Editing a nanobody against a MazG pyrophosphohydrolase domain

The surface covered by this nanobody was helical, with an acidic stretch beside a patch of mostly hydrophobic side chains. It belonged to a Eubacteriales protein annotated as containing a putative catalytic core domain of the NTP pyrophosphohydrolase MazG. All structures and changes in binding described here were predicted, and none was measured.

Target sequence: MDIKAYEDFLQIVDSIAGSEMSFRYEVERERGYQIVKSAINEAKELGGFGERRIALENLLDILSEVGLFLSIEQINIADRAFGIPKNMNEEILIDYYKKNLVKN

Starting nanobody: EVQLQASGGGLVQPGGSLRLSCAASGITVSDYRTSWYRQAPGKQREVVATIFRSGALYYQDSVEGRFTISRDMAKNTVYLQMNSLKPEDTAVYFCNARNFRRGGADYWGQGTQVTVSS

This is the structural model for those sequences.
Amino acid sequence: MDIKAYEDFLQIVDSIAGSEMSFRYEVERERGYQIVKSAINEAKELGGFGERRIALENLLDILSEVGLFLSIEQINIADRAFGIPKNMNEEILIDYYKKNLVKN
Amino acid sequence: EVQLQASGGGLVQPGGSLRLSCAASGITVSDYRTSWYRQAPGKQREVVATIFRSGALYYQDSVEGRFTISRDMAKNTVYLQMNSLKPEDTAVYFCNARNFRRGGADYWGQGTQVTVSS
Repeated sequence: MDIKAYEDFLQIVDSIAGSEMSFRYEVERERGYQIVKSAINEAKELGGFGERRIALENLLDILSEVGLFLSIEQINIADRAFGIPKNMNEEILIDYYKKNLVKN
Repeated sequence: EVQLQASGGGLVQPGGSLRLSCAASGITVSDYRTSWYRQAPGKQREVVATIFRSGALYYQDSVEGRFTISRDMAKNTVYLQMNSLKPEDTAVYFCNARNFRRGGADYWGQGTQVTVSS
């Protein structure tokens, strides 16, 4: 795992959580903000226990479920953080995001 | 005890259809990201389709438009409807249920063989 890319991605999500977020669904926008805030805190906690790959997988899983749009540049940072080779779960999440939840 | 029981494989002609079933016990399928994977001889296991906990769907490019993943909450079962089957779809198909937040859960069913041959 690329630890700097991992930390950069967590910082990006944390920054978005403090500003205007864009979701695929407009319903329950306030709930989406709360879920994302909770998800980033969980990722930081897991990463603090040295489980950074699992933390990033779990974060992306939650973000994809709430439908948070990211830029292609932002998701590419998460992609780089996993490194090569990715396991099957990491590949699903990255490919799903790039196809469905990129806003340019 | 958690079990995923995959079934519905068989021999079919090109252009035919099959419906795979993954009956779950010991979990509620909607609490999990559930996927169908396949593995052909001499190849790595690959994802075919995924249904997320939210109900959002993901398909591998080679099957999109031909395959449909779904779930039936009353039967606690995940399905893969496979239409317009091609010889390159020949593989052992596996179902998977994953939710790291539930004790790192990563459950796999046994494989079911799909063979597309004339």

Numbering runs sequentially along each chain, without an antibody scheme. Edits were always to the nanobody, and each mutant was compared with the parent, meaning the best design up to then. The starting nanobody could not be placed on the target with confidence.

1. R101A cut a long, positive CDR3 side chain down to a methyl group. Arg101 had no assignable partner, since the parent's placement was uncertain. The mutant was inferior by the score and was dropped. Its placement was uncertain too, so contacts offered no explanation.

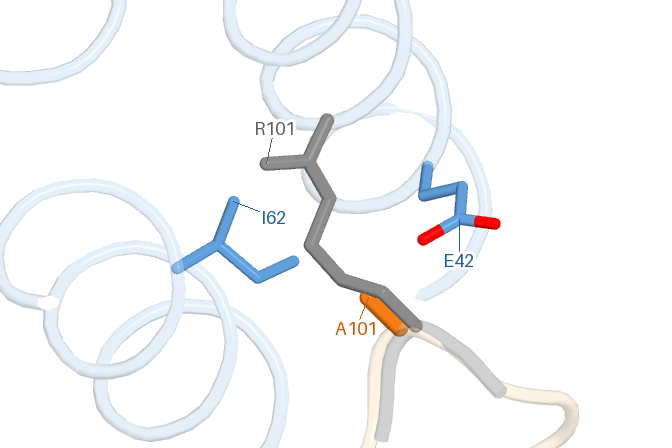
R101A in superposed models near target Glu42 and Ile62, with the old side chain gray, the new one orange and target residues blue. Throughout, dashed lines are the polar contacts of just the one model drawn; only those that persist from model to model count as bonds in the text.

2. Y58I exchanged a CDR2 tyrosine, with no known contacts yet, for a branched aliphatic residue. This was predicted to impair binding, and Tyr58 stayed. Losing the ring or its hydroxyl may have mattered, but no reliable complex emerged to show it.

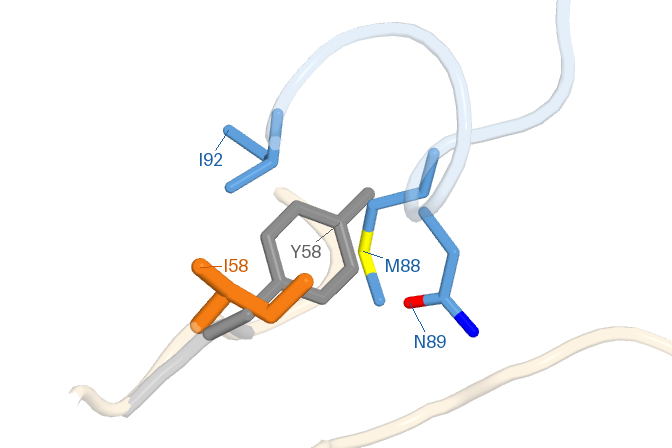
Y58I in superposed models, with target Met88, Asn89 and Ile92.

3. F52Y added a hydroxyl to CDR2 Phe52, whose surroundings were likewise undefined. The edit was computed to be unfavorable and was discarded. The binding mode remained unresolved, leaving the cause open.

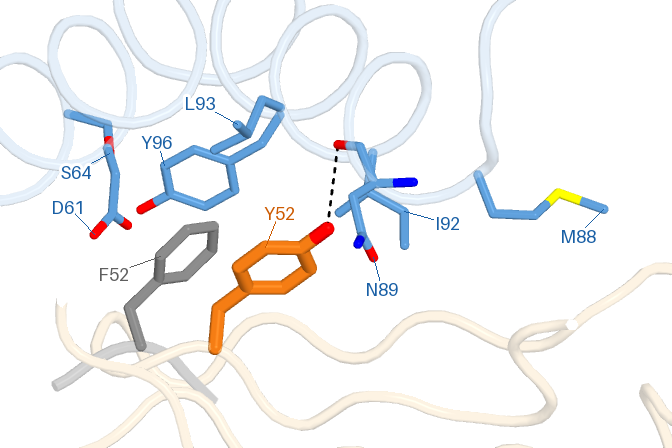
F52Y, with target residues including Ile92, Leu93 and Tyr96.

4. T50F and Y58I in CDR2 were combined with R101V in CDR3, replacing three polar or charged residues of unknown contacts with hydrophobic ones. The parent remained superior by the score. The added hydrophobicity produced no dependable placement, and the three effects could not be separated.

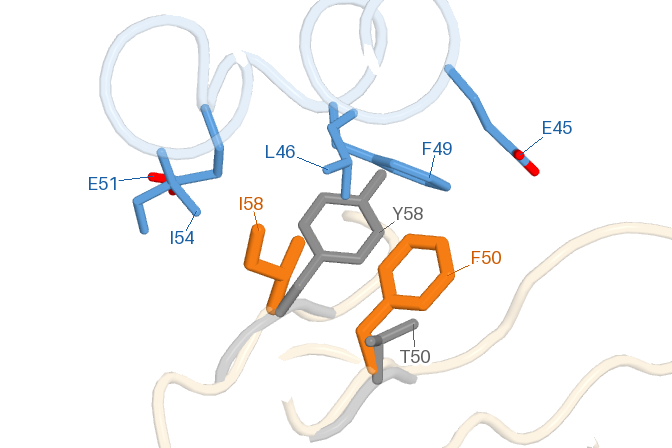
Y58I and T50F in superposed models, with target residues including Leu46, Phe49 and Ile54.

5. T50F alone put a large ring in place of a small CDR2 threonine with no established partner. Binding was predicted to be impaired, so Thr50 was retained. Again the model was too uncertain to say why.

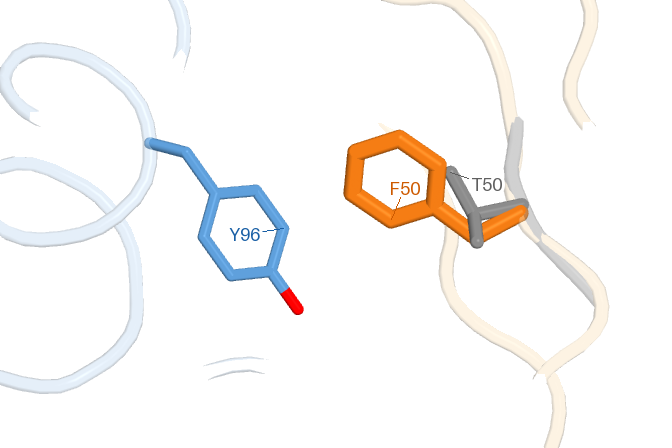
T50F in superposed models, with target Tyr96.

6. S54F introduced a ring elsewhere in CDR2, at a serine whose contacts were also unknown. This mutant was superior by the score and became the parent. The nanobody now had a credible position on the target, with Phe54 lying against target Glu65. A glutamate has nonpolar methylene groups below its charged tip, and the ring probably covered them better than serine could.

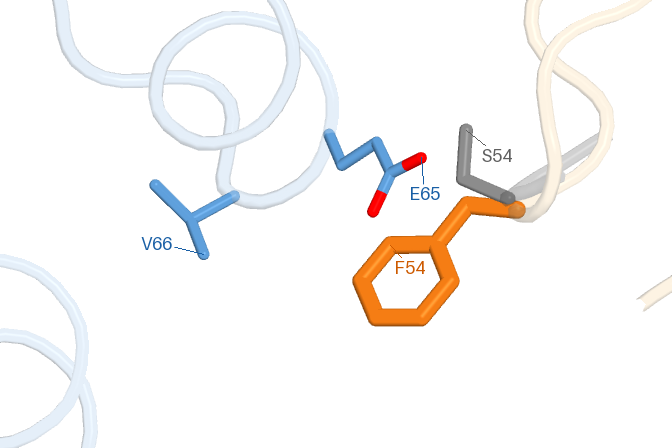
S54F, with target Glu65 and Val66.

7. D31S, F54S and A56I came next, together. Asp31 in CDR1 had no lasting contact, while in CDR2 Phe54 rested on target Glu65 and Ala56 on target Tyr96. The set was computed to be strongly unfavorable and was rejected. The complex became uncertain again. Undoing S54F was a plausible cause, though the larger Ile56 might also have crowded the target's tyrosine.

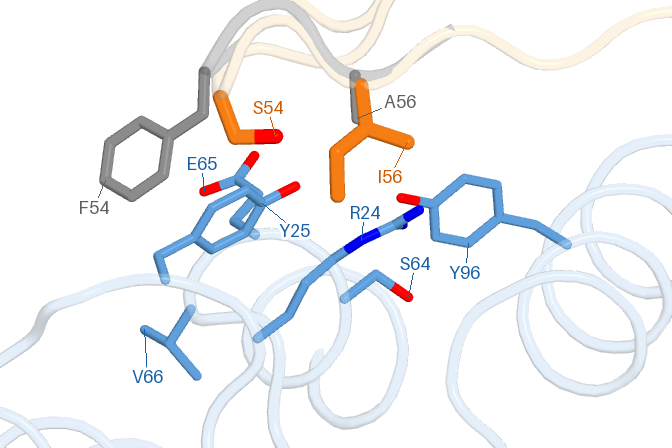
F54S and A56I in superposed models, with target residues including Ser64, Glu65 and Tyr96.

8. L57T made a CDR2 residue smaller and more polar. Leu57 had only grazed target Tyr96. The edit was predicted to impair binding and was set aside. The mutant had no reliable placement, which so marginal a contact did little to explain.

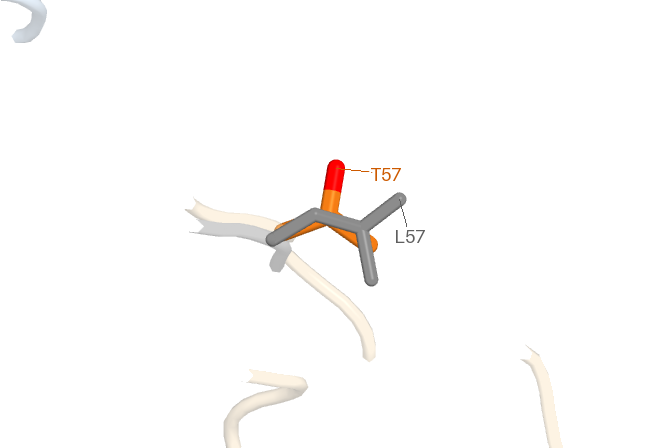
L57T, with no target residue near enough to be drawn.

9. R101F replaced a CDR3 arginine that now formed salt bridges with target Asp61 and Glu65 and lay against target Ile62. By the score the mutant was far inferior, and the parent stood. No trustworthy complex remained. Phenylalanine cannot pair with carboxylates, and in this version of the loop it apparently gained nothing to compensate.

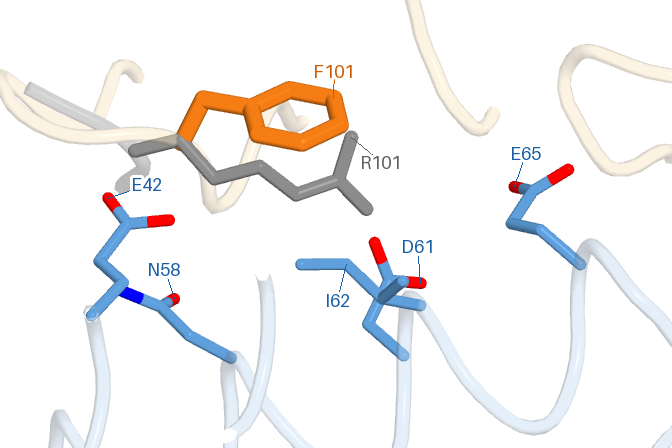
R101F, with target residues including Asp61, Ile62 and Glu65.

10. R98P altered the base of CDR3, where Arg98 made a salt bridge with target Glu57 and both hydrogen-bonded to and leaned on target Asn89. It was computed to be unfavorable, so Arg98 was kept. The model lost its defined binding mode. Proline can make neither polar interaction, and its constrained backbone may also have distorted the loop.

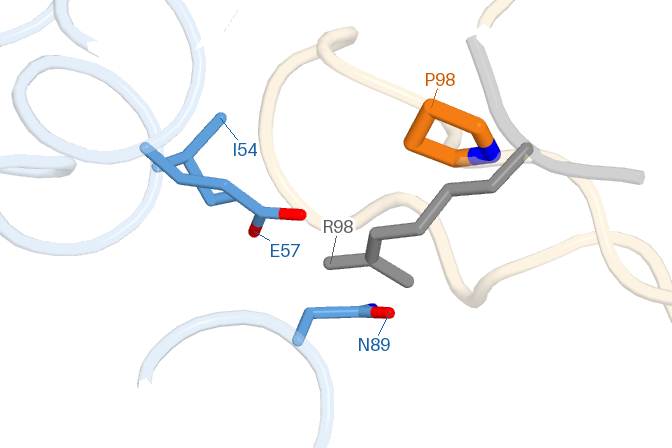
R98P, with target Ile54, Glu57 and Asn89.

11. R33G in CDR1 was joined by F100Y and R101P in CDR3. Arg33 had paired with target Glu57 and Asp61 and hydrogen-bonded to target Asn89. Phe100 had brushed target Ile54 and Asn58, and Arg101 had bridged to target Asp61 and Glu65. The trio was predicted to impair binding severely and was dropped. No confident placement survived. Removing two arginines from the acidic patch could have been responsible, as could glycine and proline reshaping the loops.

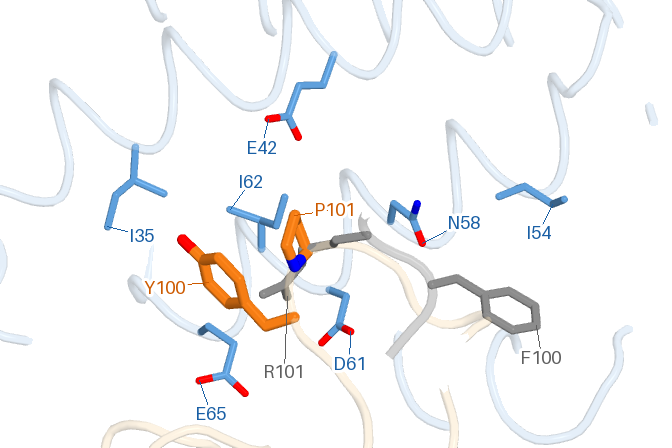
R101P and F100Y, with target residues including Ile54, Asn58, Asp61 and Glu65.

12. F52S removed the CDR2 ring that sat against target Leu93 and Tyr96. This was computed to be highly unfavorable, and Phe52 stayed. The nanobody could no longer be positioned reliably. A small polar side chain probably left this hydrophobic patch poorly covered.

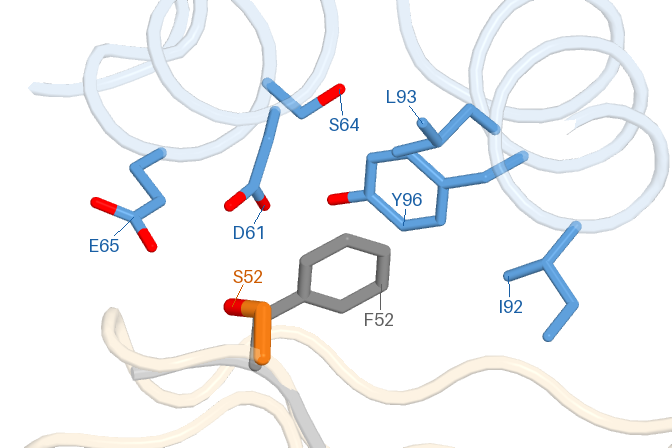
F52S in superposed models, with target residues including Ile92, Leu93 and Tyr96.

13. F52Y was tried again, this time on the Phe54 parent, where Phe52 touched target Leu93 and Tyr96. The mutant was markedly inferior by the score and was discarded. Its placement was also uncertain. Since tyrosine keeps the ring, the likely trouble was a hydroxyl with too little room or no hydrogen-bond partner. Together with the serine result, this suggested a site sensitive to both size and polarity.

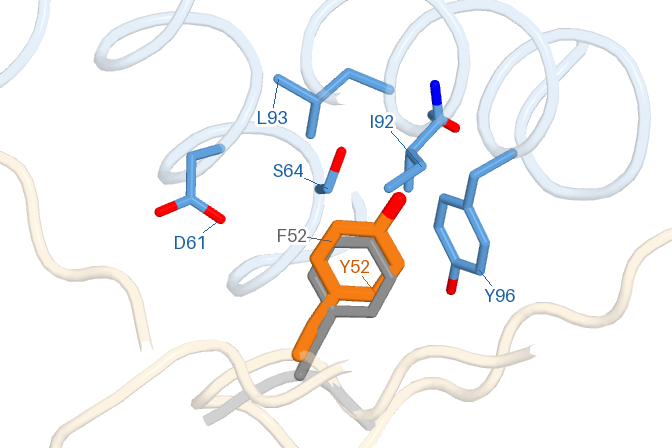
F52Y in superposed models, with target residues including Asp61, Leu93 and Tyr96.

14. L57T in CDR2 was combined with F100V and R101F in CDR3. Leu57 had been at the fringe of target Tyr96 and Phe100 at the fringe of target Ile54 and Asn58, while Arg101 had held its two salt bridges and touched target Ile62. The combination was predicted to improve binding, and all three edits entered the parent.

Val100 nestled against target Glu57 and Asn58, Phe101 met target Glu42, and Thr57 still only skimmed target Tyr96. The Arg101 salt bridges were gone, as was the hydrogen bond from Arg98 to target Asn89. L57T and R101F had each been inferior by the score on this same parent, so context mattered. Perhaps the compact valine let CDR3 settle in a way that suited Phe101, but F100V was never tested alone and could not be given the credit.

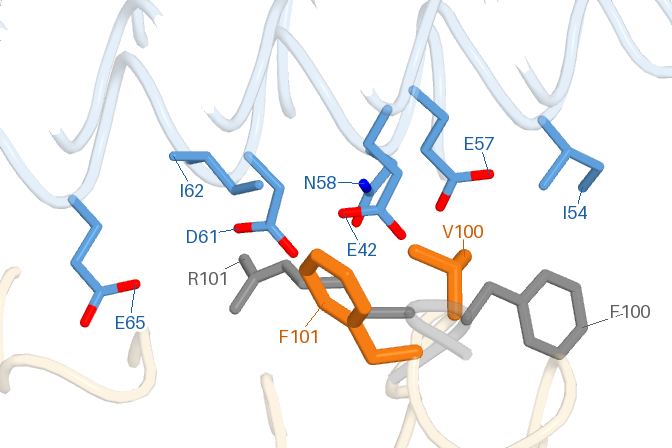
R101F and F100V, with target residues including Glu42, Glu57, Asn58 and Ile62.

15. V100E put a carboxylate where CDR3 Val100 lay on target Glu57 and Asn58. A large impairment of binding was predicted, and valine was retained. The complex was no longer well defined. The new negative charge was probably repelled by target Glu57 and nearby Asp61.

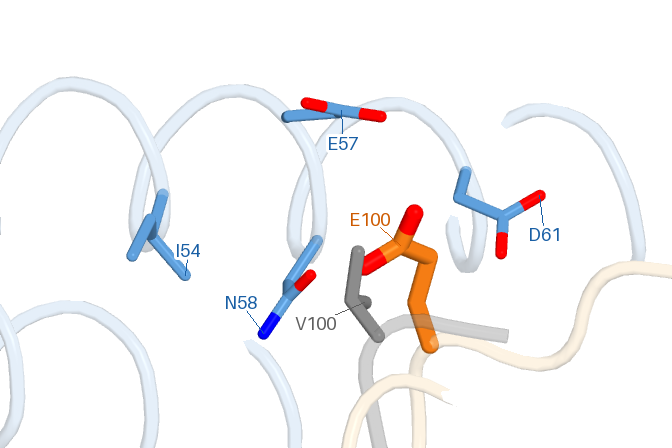
V100E, with target Ile54, Glu57, Asn58 and Asp61.

16. R33N shortened and neutralized the CDR1 residue that formed salt bridges with target Glu57 and Asp61 and a hydrogen bond with target Asn89. The edit was computed to be favorable and was carried forward. Asn33 hydrogen-bonded to target Asp61, and the nanobody's Phe52 gained contact with target Ile92. The shorter residue may have allowed a closer fit while still giving the aspartate a partner. Salt bridges carry a cost in displaced water, so giving them up need not weaken a complex.

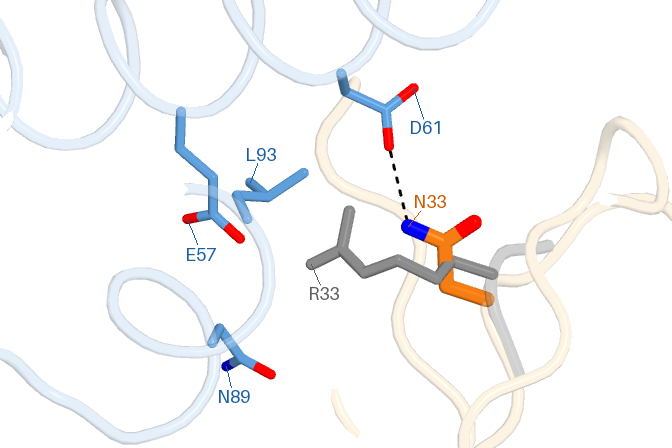
R33N, with target Glu57, Asp61, Asn89 and Leu93.

17. F54S in CDR2 was paired with R98Y and R102L in CDR3. Phe54 had covered target Ser64 and Glu65, Arg98 had bridged to target Glu57 and rested on target Asn89, and Arg102 had no persistent contact. This mutant was far inferior by the score and was not kept.

Ser54 touched only target Glu65. Tyr98 lay against target Glu57 and Asn89, with a hydrogen bond to the glutamate replacing the salt bridge, and Leu102 found no steady partner. Framework Arg45 also lost contact with target Met88. The missing ring and charge pair were likely contributors, although their shares were unknown.

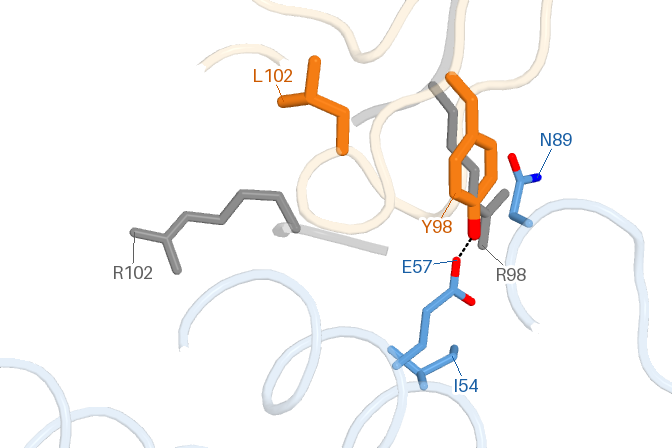
R98Y and R102L, with target Ile54, Glu57 and Asn89.

The best design overall was mutant 16, carrying R33N, S54F, L57T, F100V and R101F. It was far superior to the start by the score, though its predicted interface was only moderately confident.

Final nanobody: EVQLQASGGGLVQPGGSLRLSCAASGITVSDYNTSWYRQAPGKQREVVATIFRFGATYYQDSVEGRFTISRDMAKNTVYLQMNSLKPEDTAVYFCNARNVFRGGADYWGQGTQVTVSS

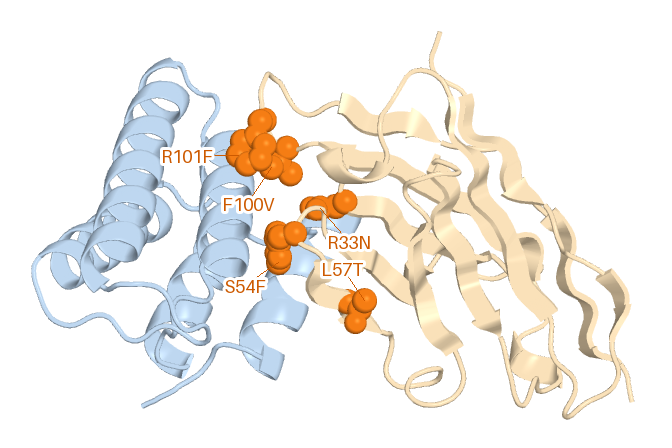
The final complex, with the target pale blue, the nanobody pale orange and side chains differing from the start as orange spheres.

On the target's hydrophobic patch, the predictions favored phenylalanine at nanobody position 52, finally against target Ile92 and Tyr96. Nanobody Ala56 also touched that tyrosine, while Tyr58 lay along target Ile92, Asp95 and Tyr96 and hydrogen-bonded to the aspartate. The framework contributed too, though it was never edited: Tyr37, Arg45 and Trp108 met target Met88, Val47 met target Ile92, and the nanobody's own Asp61 paired with target Lys99.

On the acidic stretch, they favored a mix of charge and close packing. Nanobody Arg98 paired with target Glu57, the untested Arg53 paired with target Asp61 and Glu65, and neutral Asn33 was preferred to arginine beside target Asp61. Nanobody Phe54 covered target Ser64 and Glu65, and the compact Val100 sat on target Glu57, Asn58 and Asp61. Phe101, which ended up against target Ile62, was favored only in company with Val100 and Thr57.

The choices to avoid, by these predictions, were serine or tyrosine at nanobody position 52, serine at 54, proline at 98 and glutamate at 100.